# Side-chain replacements in a minibinder against enzyme I

The starting design is a helical minibinder of 77 residues, modelled with its first helix lying across the target and its third reaching one edge of the site. The target is enzyme I of the PEP-protein phosphotransferase system from Enterobacteriaceae, possibly just one domain of it. All structures and outcomes here are computed rather than measured.

Target sequence: MISGILASPGIAFGKALLLKEDEIVIDRKKISADQVDQEVERFLSGRAKASAQLETIKTKAGETFGEEKEAIFEGHIMLLEDEELEQEIIALIKDKHMTADAAAHEVIEGQASALEELDDEYLKERAADVRDIGKRLLRTSWA

Starting design: SREFRELATFHWAIVREAKVAVRTNPHLTPDDVANMQAALAARKARPPQTIEELREGIAELLAFRKRVQERNREAAQ

Modelled complex:
């Protein structure tokens, strides 16, 4: 659990909130055209690892706290494996020759920001879920 | 346009909310599940393409959210 999330970010401990981003290194160099397939595979492999980690967490949550908690993690897995999210990330790799980590970060942050701007309390809360999924994806596979 | 993009984002997000509820909420009846699964399949086959279609789809999905909330309240009684 990241304990640095505060109700009043940036007033007294702004650097504390930035520490959760400091653990994730995003390689922003452009790849060559002949590296594109390899980079797409790197993304797919990282997503598979992140999904496997969430499956384990989901099972333990179900055993410990019951089906309501299990459902939360099932929702995270469904979001991580969303076909439209996948297509956008792969398109950035193929069309703009971005690394998998840069493409994933850009798509995920764009989706989270768009959700935060909606006039719907339930959907705004999904922005945090999207960012959590992004951190898992970036930390698991590409360090 | 800005309005189209905001509605498209809203629609994307509330579709995901409905998919999660259909898969995981134990209080939905079989008819609730079957009706929403059919609606989700229709959206996949022909995604909304206009502001009016997005608004209609969002209204339907918001009605489903209310039904989910009603099922949850009934179960808590």
């Amino acid at each position: 659990m990241i304990s640095g999330i505060l109700a009043s970010p940036g007033i007294a401990f702004g650097k504390a909130l930035l520490l959760k981003e400091d653990e994730i290194v995003i390689d922003r160099k452009k790849i060559s055209a002949d590296q594109v397939d390899q980079e797409v595979e790197r993304f797919l492999s990282g997503r598979a690892k992140a999904s496997a980690q969430l499956e384990t967490i989901k099972t333990k949550a179900g055993e410990t706290f019951g089906e309501e908690k299990e459902a939360i993690f099932e929702g995270h897995i469904m979001l991580l494996e969303d076909e439209e999210l996948e297509q956008e990330i792969i398109a950035l790799i193929k069309d703009k020759h971005m690394t998998a980590d840069a493409a994933a970060h850009e798509v995920i942050e764009g989706q989270a920001s768009a959700l935060e701007e909606l006039d719907d309390e339930y959907l705004k809360e999904r922005a945090a879920d999207v960012r959590d999924i992004g951190k898992r994806l970036l930390r698991t596979s590409w360090a | 346009s800005r309005e189209f993009r905001e509605l498209a984002t809203f629609h994307w997000a509330i579709v995901r909310e409905a998919k999660v509820a259909v898969r995981t909420n134990p209080h939905l009846t079989p008819d609730d599940v079957a009706n929403m699964q059919a609606a989700l399949a229709a959206r996949k086959a022909r995604p909304p393409q206009t502001i009016e279609e997005l608004r209609e789809g969002i209204a339907e999905l918001l009605a489903f959210r209310k039904r989910v909330q009603e099922r949850n309240r009934e179960a808590a009684q």

On the binder's first helix, T9, F10, W12 and A13 cover a largely hydrophobic target patch that includes L79, A114, L115, L118 and L123. Binder R16 pairs with the target's acidic D82 and E84, while binder V20, R23 and T24 follow the target helix carrying E74, G75 and M78. From helix 3, binder R65 reaches target D120 and Y122.

Each variant is made from the best design so far, called the template, and compared with it. All replacements are in the binder.

1. K44Y replaces a helix 2 lysine that only grazes target E83. The variant is predicted to bind much worse. It cannot be placed reliably on the target, so no contacts are available to explain the loss, and K44 stays.

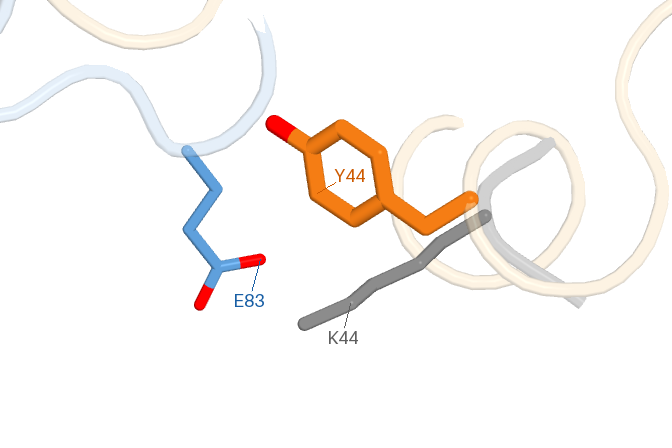
K44Y near target E83, with the variant laid onto the template's pose, the old side chain in gray, the new one in orange and the target in blue. Throughout, dashed lines are the polar contacts of just the one model drawn; only those that persist from model to model count as bonds in the text.

2. Binder F10 rests against target L118, D120 and L123, while binder W12 touches target L79 and L115 and hydrogen-bonds to E84. Consider F10W with W12Y, a pair that worsens predicted binding. No dependable pose emerges, and either change in ring size could be responsible. Neither is kept.

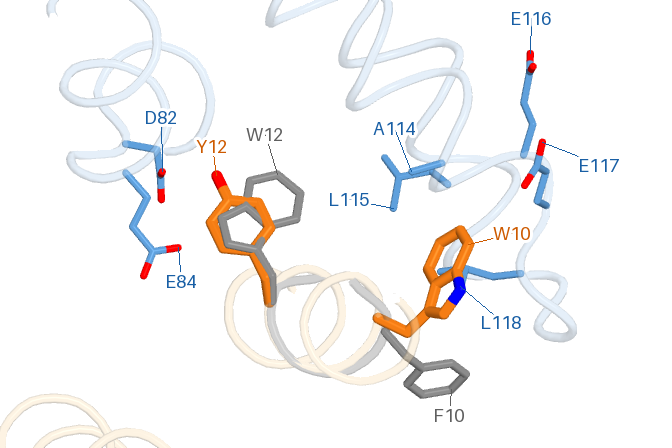
F10W and W12Y laid onto the template's pose, near target residues including E84, L115 and L118.

3. F10L shrinks that same phenylalanine, and E17L replaces a helix 1 glutamate that brushes target Y122 and L123. For this pair, computed binding is higher, and both enter the template. The binder shifts: L10 meets target A114, L115 and L118, and L17 meets target L79, L115 and R126. Binder A13 and R16 gain contacts, while T9 and W12 lose some. Leucine plausibly suits this greasy patch better than a charged glutamate, but neither replacement can be credited alone.

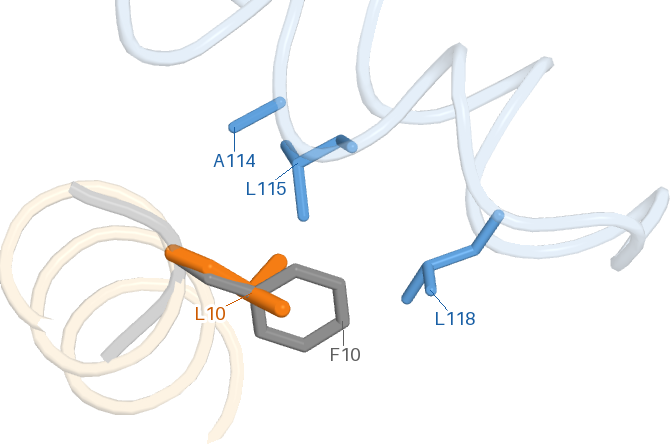
F10L beside target A114, L115 and L118, with the old binder laid onto the new pose.

4. I14L reshapes a helix 1 side chain that scarcely reaches target L115. The variant behaves as an improved binder in the prediction and becomes the template. L14 settles against target L115 and L123. Leucine has the same atoms as isoleucine but branches farther from the backbone, which probably brings its methyl groups within reach of the patch.

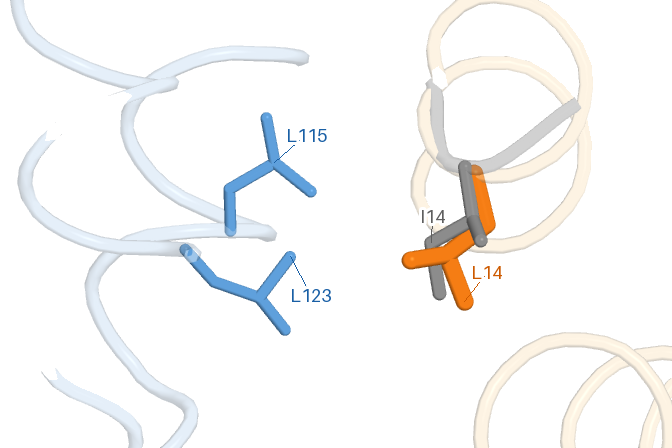
I14L with target L115 and L123.

5. R16Q replaces a helix 1 arginine that now lies against target L85, forms salt bridges with D82 and E88, and hydrogen-bonds to Q111. Here predicted binding worsens sharply, so R16 stays. Q16 makes only a hydrogen bond to target D82, the pose shifts, and binder K19 loses its salt bridge to target E84. The wider rearrangement may matter more than the loss of the arginine's own contacts.

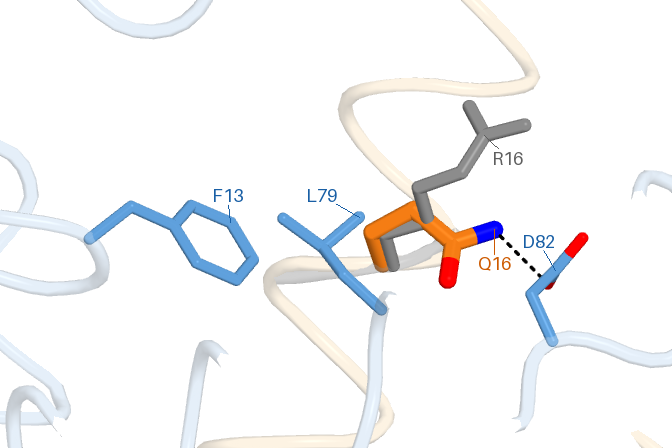
R16Q near target F13, L79 and D82, with the old binder laid onto the new pose.

6. V20L enlarges a helix 1 valine nestled against target G75, M78 and L79. The variant is expected to bind far worse and is dropped. L20 still touches target G75 and L79 but loses M78. Glycine leaves a shallow hollow on a helix surface, and compact valine probably fits this one better than the longer leucine.

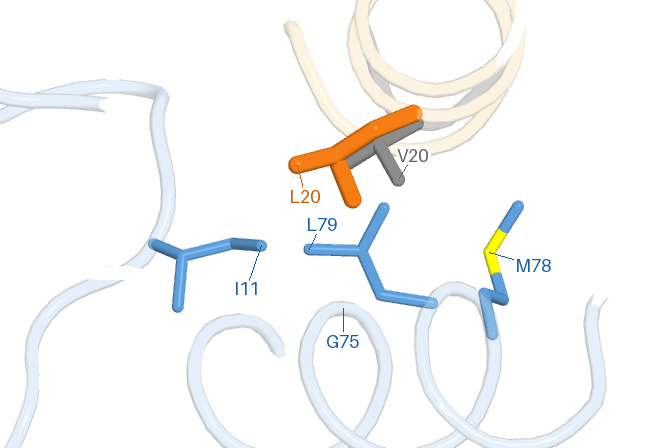
V20L with target I11, G75, M78 and L79.

7. On helix 3, binder R65 forms a salt bridge with target D120 and leans on Y122 and L123. Consider R65F, which greatly improves modelled binding and joins the template. F65 keeps the contacts with target Y122 and L123, where an aromatic ring is probably a better match than a flexible, charged chain. Target D120 finds new partners, a salt bridge from binder K66 and a hydrogen bond from binder Q69. Meanwhile, binder R16 trades its salt bridges for a hydrogen bond to the backbone of target L79.

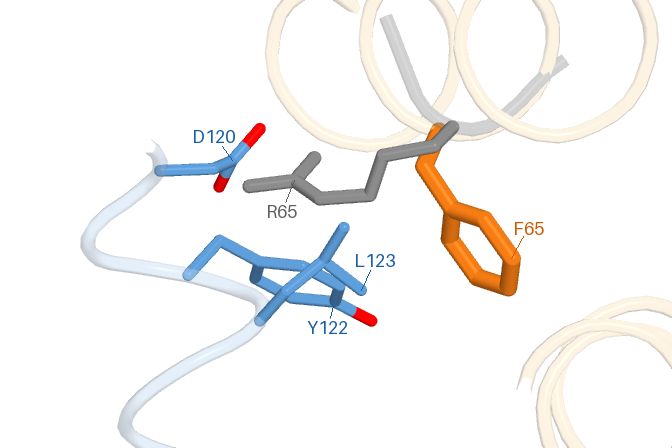
R65F with target D120, Y122 and L123.

8. F65Y adds a hydroxyl to the ring lying against target Y122 and L123. For this replacement, predicted binding is steady. Y65 touches the same residues, suggesting that the ring does the work and the hydroxyl adds little. The template keeps F65.

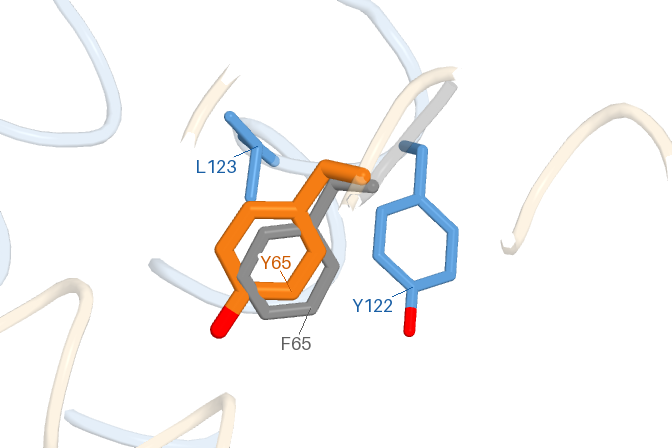
F65Y with target Y122 and L123.

9. L10T puts a smaller, more polar residue where leucine contacts target A114, L115 and L118. The variant is computed to be about equivalent to the template. T10 retains only target L118, but binder L14 now reaches that residue too, and binder R16 regains its salt bridge to target D82. These gains may offset the lost packing. L10 stays.

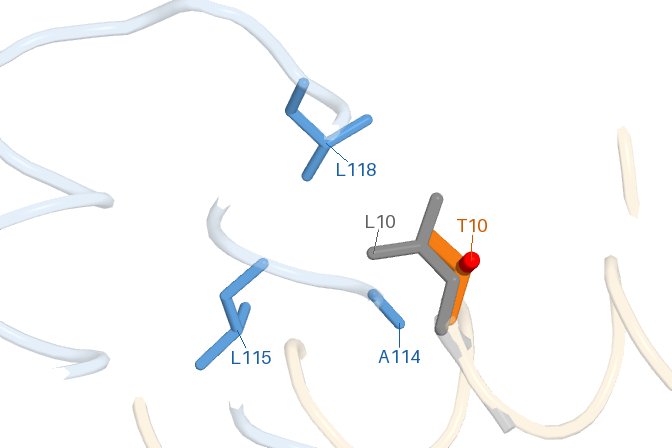
L10T with target A114, L115 and L118.

10. D31G removes a helix 2 side chain that has no lasting contact with the target. Predicted binding holds. Glycine makes no stable contact either, as befits a position away from the interface, and the template is unchanged.

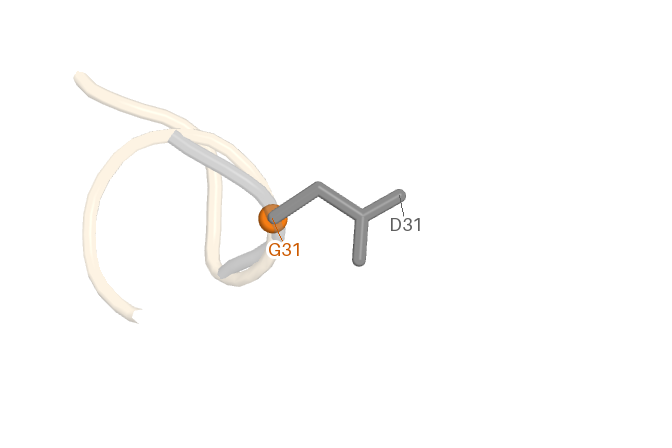
D31G, with no target residue close enough to be drawn.

11. L17S shortens a leucine touching target L115 and R126, while K19M removes a helix 1 charge paired with target D82 and E84. The variant is predicted to bind worse and is set aside. S17 only skims the leucine's former partners, M19 hardly reaches target M78 and D82, and binder L10 loses target L115. Lost packing, lost charge pairing or both could account for the result.

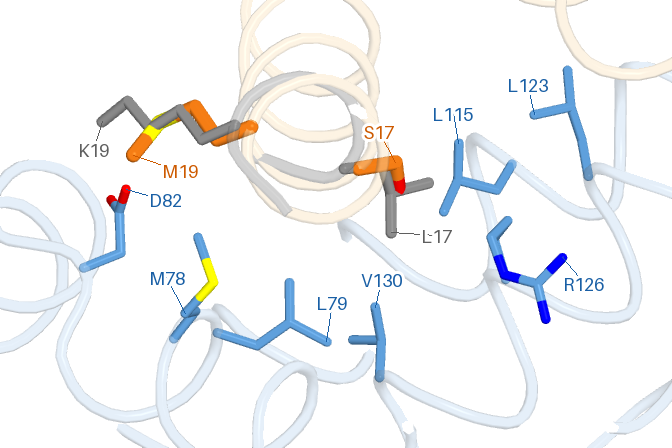
L17S and K19M among target residues including M78, D82, L115 and R126.

12. Binder R16 lies against target D82 and L85 and hydrogen-bonds to Q111 and the L79 backbone, while binder K19 bridges to target D82 and E84. Consider R16Y with K19H, which severely weakens computed binding. Y16 sits elsewhere, against target G75, H76 and I133, with a hydrogen bond to H76. H19 touches target M78, and binder V20 loses target M78 and L79. Removing both charges while adding rings may unseat the helix from the acidic patch. Neither replacement is kept.

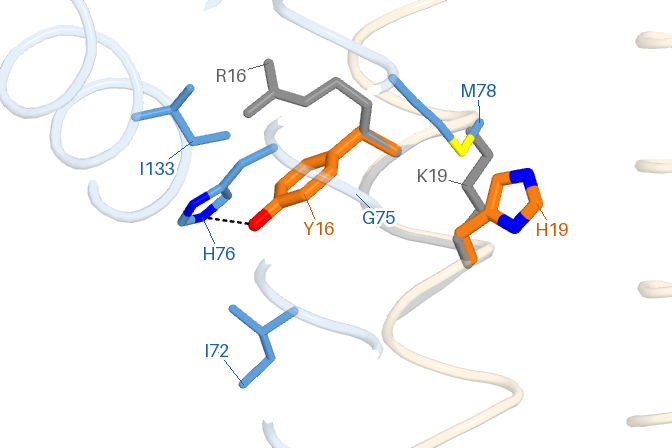
R16Y and K19H near target I72, G75, H76, M78 and I133, with the old binder laid onto the new pose.

13. R16Y alone replaces the same arginine, with its hydrogen bonds to target L79 and Q111, and leaves binder K19 in place. Predicted binding is lower, so R16 remains. Y16 lies against target L79, D82, L85 and Q111 without those bonds, and binder K19, V20 and T24 lose their respective contacts with target E84, M78 and E74. A rigid ring here seems to disturb the neighbouring turns of the helix. The loss is milder than with K19H included, suggesting that K19H adds a cost of its own.

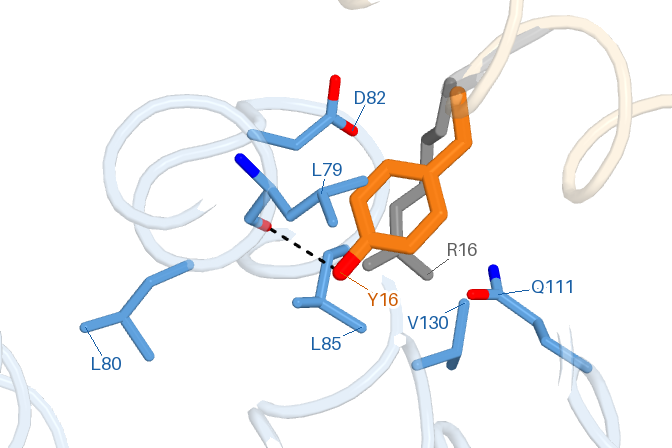
R16Y among target residues including L79, D82, L85 and Q111.

14. A13W greatly enlarges an alanine facing target Q111 and L115, and V20I extends the valine on target G75, M78 and L79. In the prediction, the variant behaves as a badly compromised binder, and it is dropped. I20 keeps the valine's partners, W13 meets target L85 and Q111, and binder T9 and L10 lose contacts. Tryptophan may wedge that end of the helix away, though V20I could also contribute.

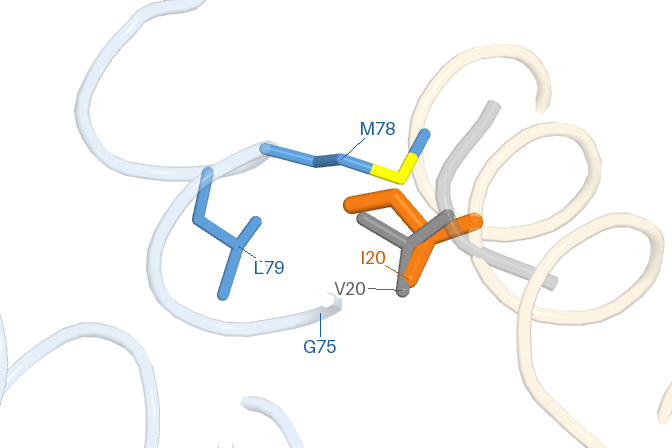
V20I with target G75, M78 and L79.

15. F65W enlarges the ring resting on target Y122 and L123. Modelled binding worsens, and F65 stays. W65 has the same partners, but binder T24, over on helix 1, loses target E74. The bulkier ring may alter how the binder sits, although its local contacts do not explain the drop.

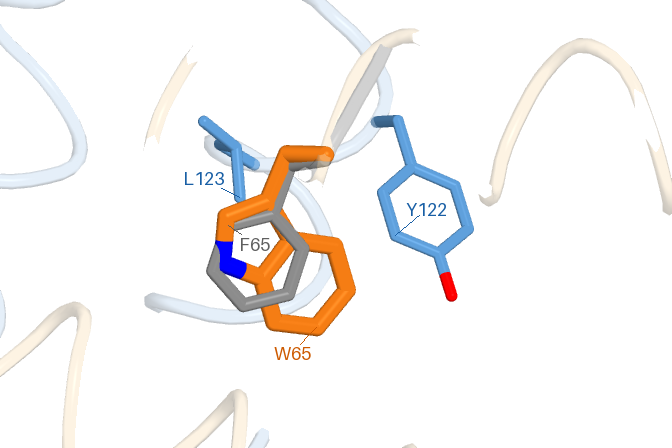
F65W with target Y122 and L123.

16. R16S puts a small polar residue in place of the arginine spanning target L79, D82, L85 and Q111. The variant is predicted to bind about as well as the template, which keeps R16. S16 simply hydrogen-bonds to target D82, and the surrounding contacts survive. Glutamine makes that bond too, on an earlier template, yet fares far worse. Leaving the neighbours undisturbed may therefore count for more here than a positive charge.

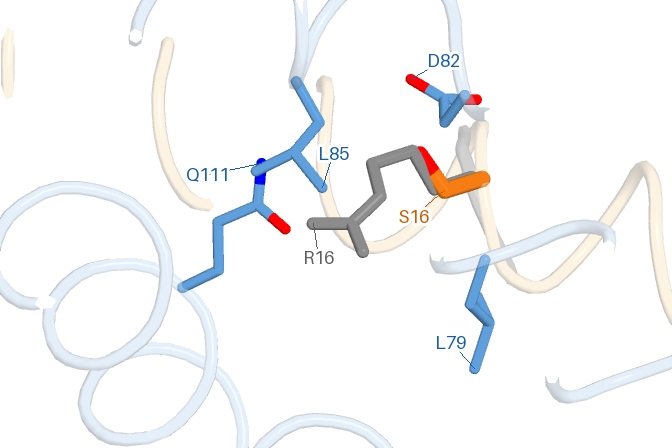
R16S with target L79, D82, L85 and Q111.

17. On helix 3, binder Q69 hydrogen-bonds to target D120 and touches Y122. Consider Q69D, which leaves predicted binding about the same. D69 keeps target Y122 but loses the hydrogen bond, while binder R16 regains a salt bridge to target D82. The hydrogen bond appears dispensable or readily offset. Q69 stays.

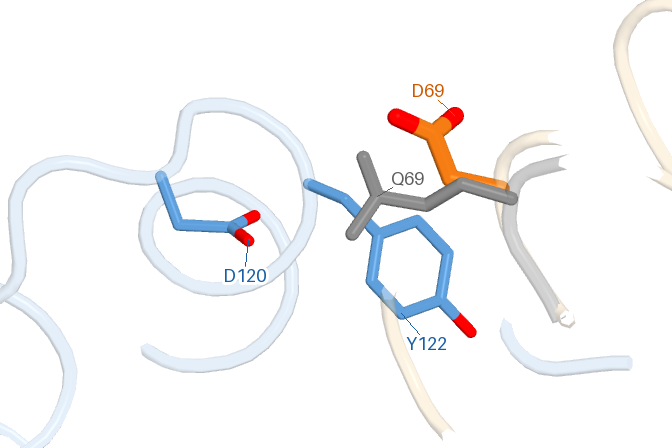
Q69D with target D120 and Y122.

The best design overall is variant 7, which carries F10L, I14L, E17L and R65F. It has a confidently modelled interface and is predicted to bind far better than the start.

Final design: SREFRELATLHWALVRLAKVAVRTNPHLTPDDVANMQAALAARKARPPQTIEELREGIAELLAFFKRVQERNREAAQ

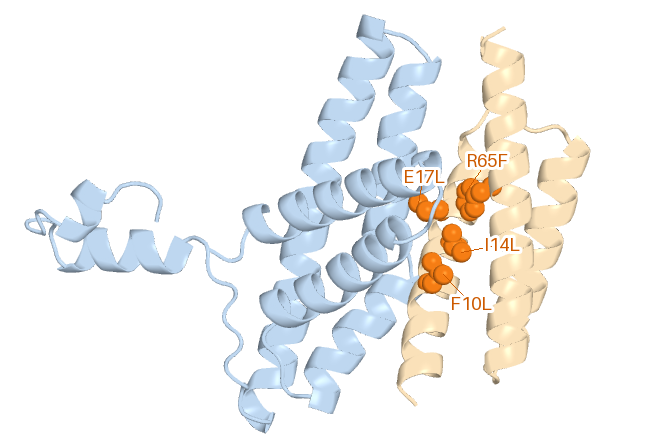
The final complex, with the target in pale blue, the binder in pale orange and the side chains changed by F10L, I14L, E17L and R65F as orange spheres.

For this target, the predictions favor a helix that presents leucines at binder positions 10, 14 and 17 to the hydrophobic patch around target L115. The evidence is cleanest for L14, and position 10 also accepts threonine. Against target Y122 and L123, they favor phenylalanine or tyrosine at binder position 65 over arginine or tryptophan.

Where the helix lies close to the target, the predictions favor compact residues: valine at binder position 20 and, less certainly, alanine at 13. Facing target D82 and E84, binder K19 looks worth keeping, though it is never replaced alone, and position 16 takes arginine or serine. Binder positions 31 and 69 tolerate the replacements tried. The changes to avoid are glutamine or tyrosine at 16, leucine at 20, tyrosine at 44, and the pairs F10W with W12Y, L17S with K19M, and A13W with V20I.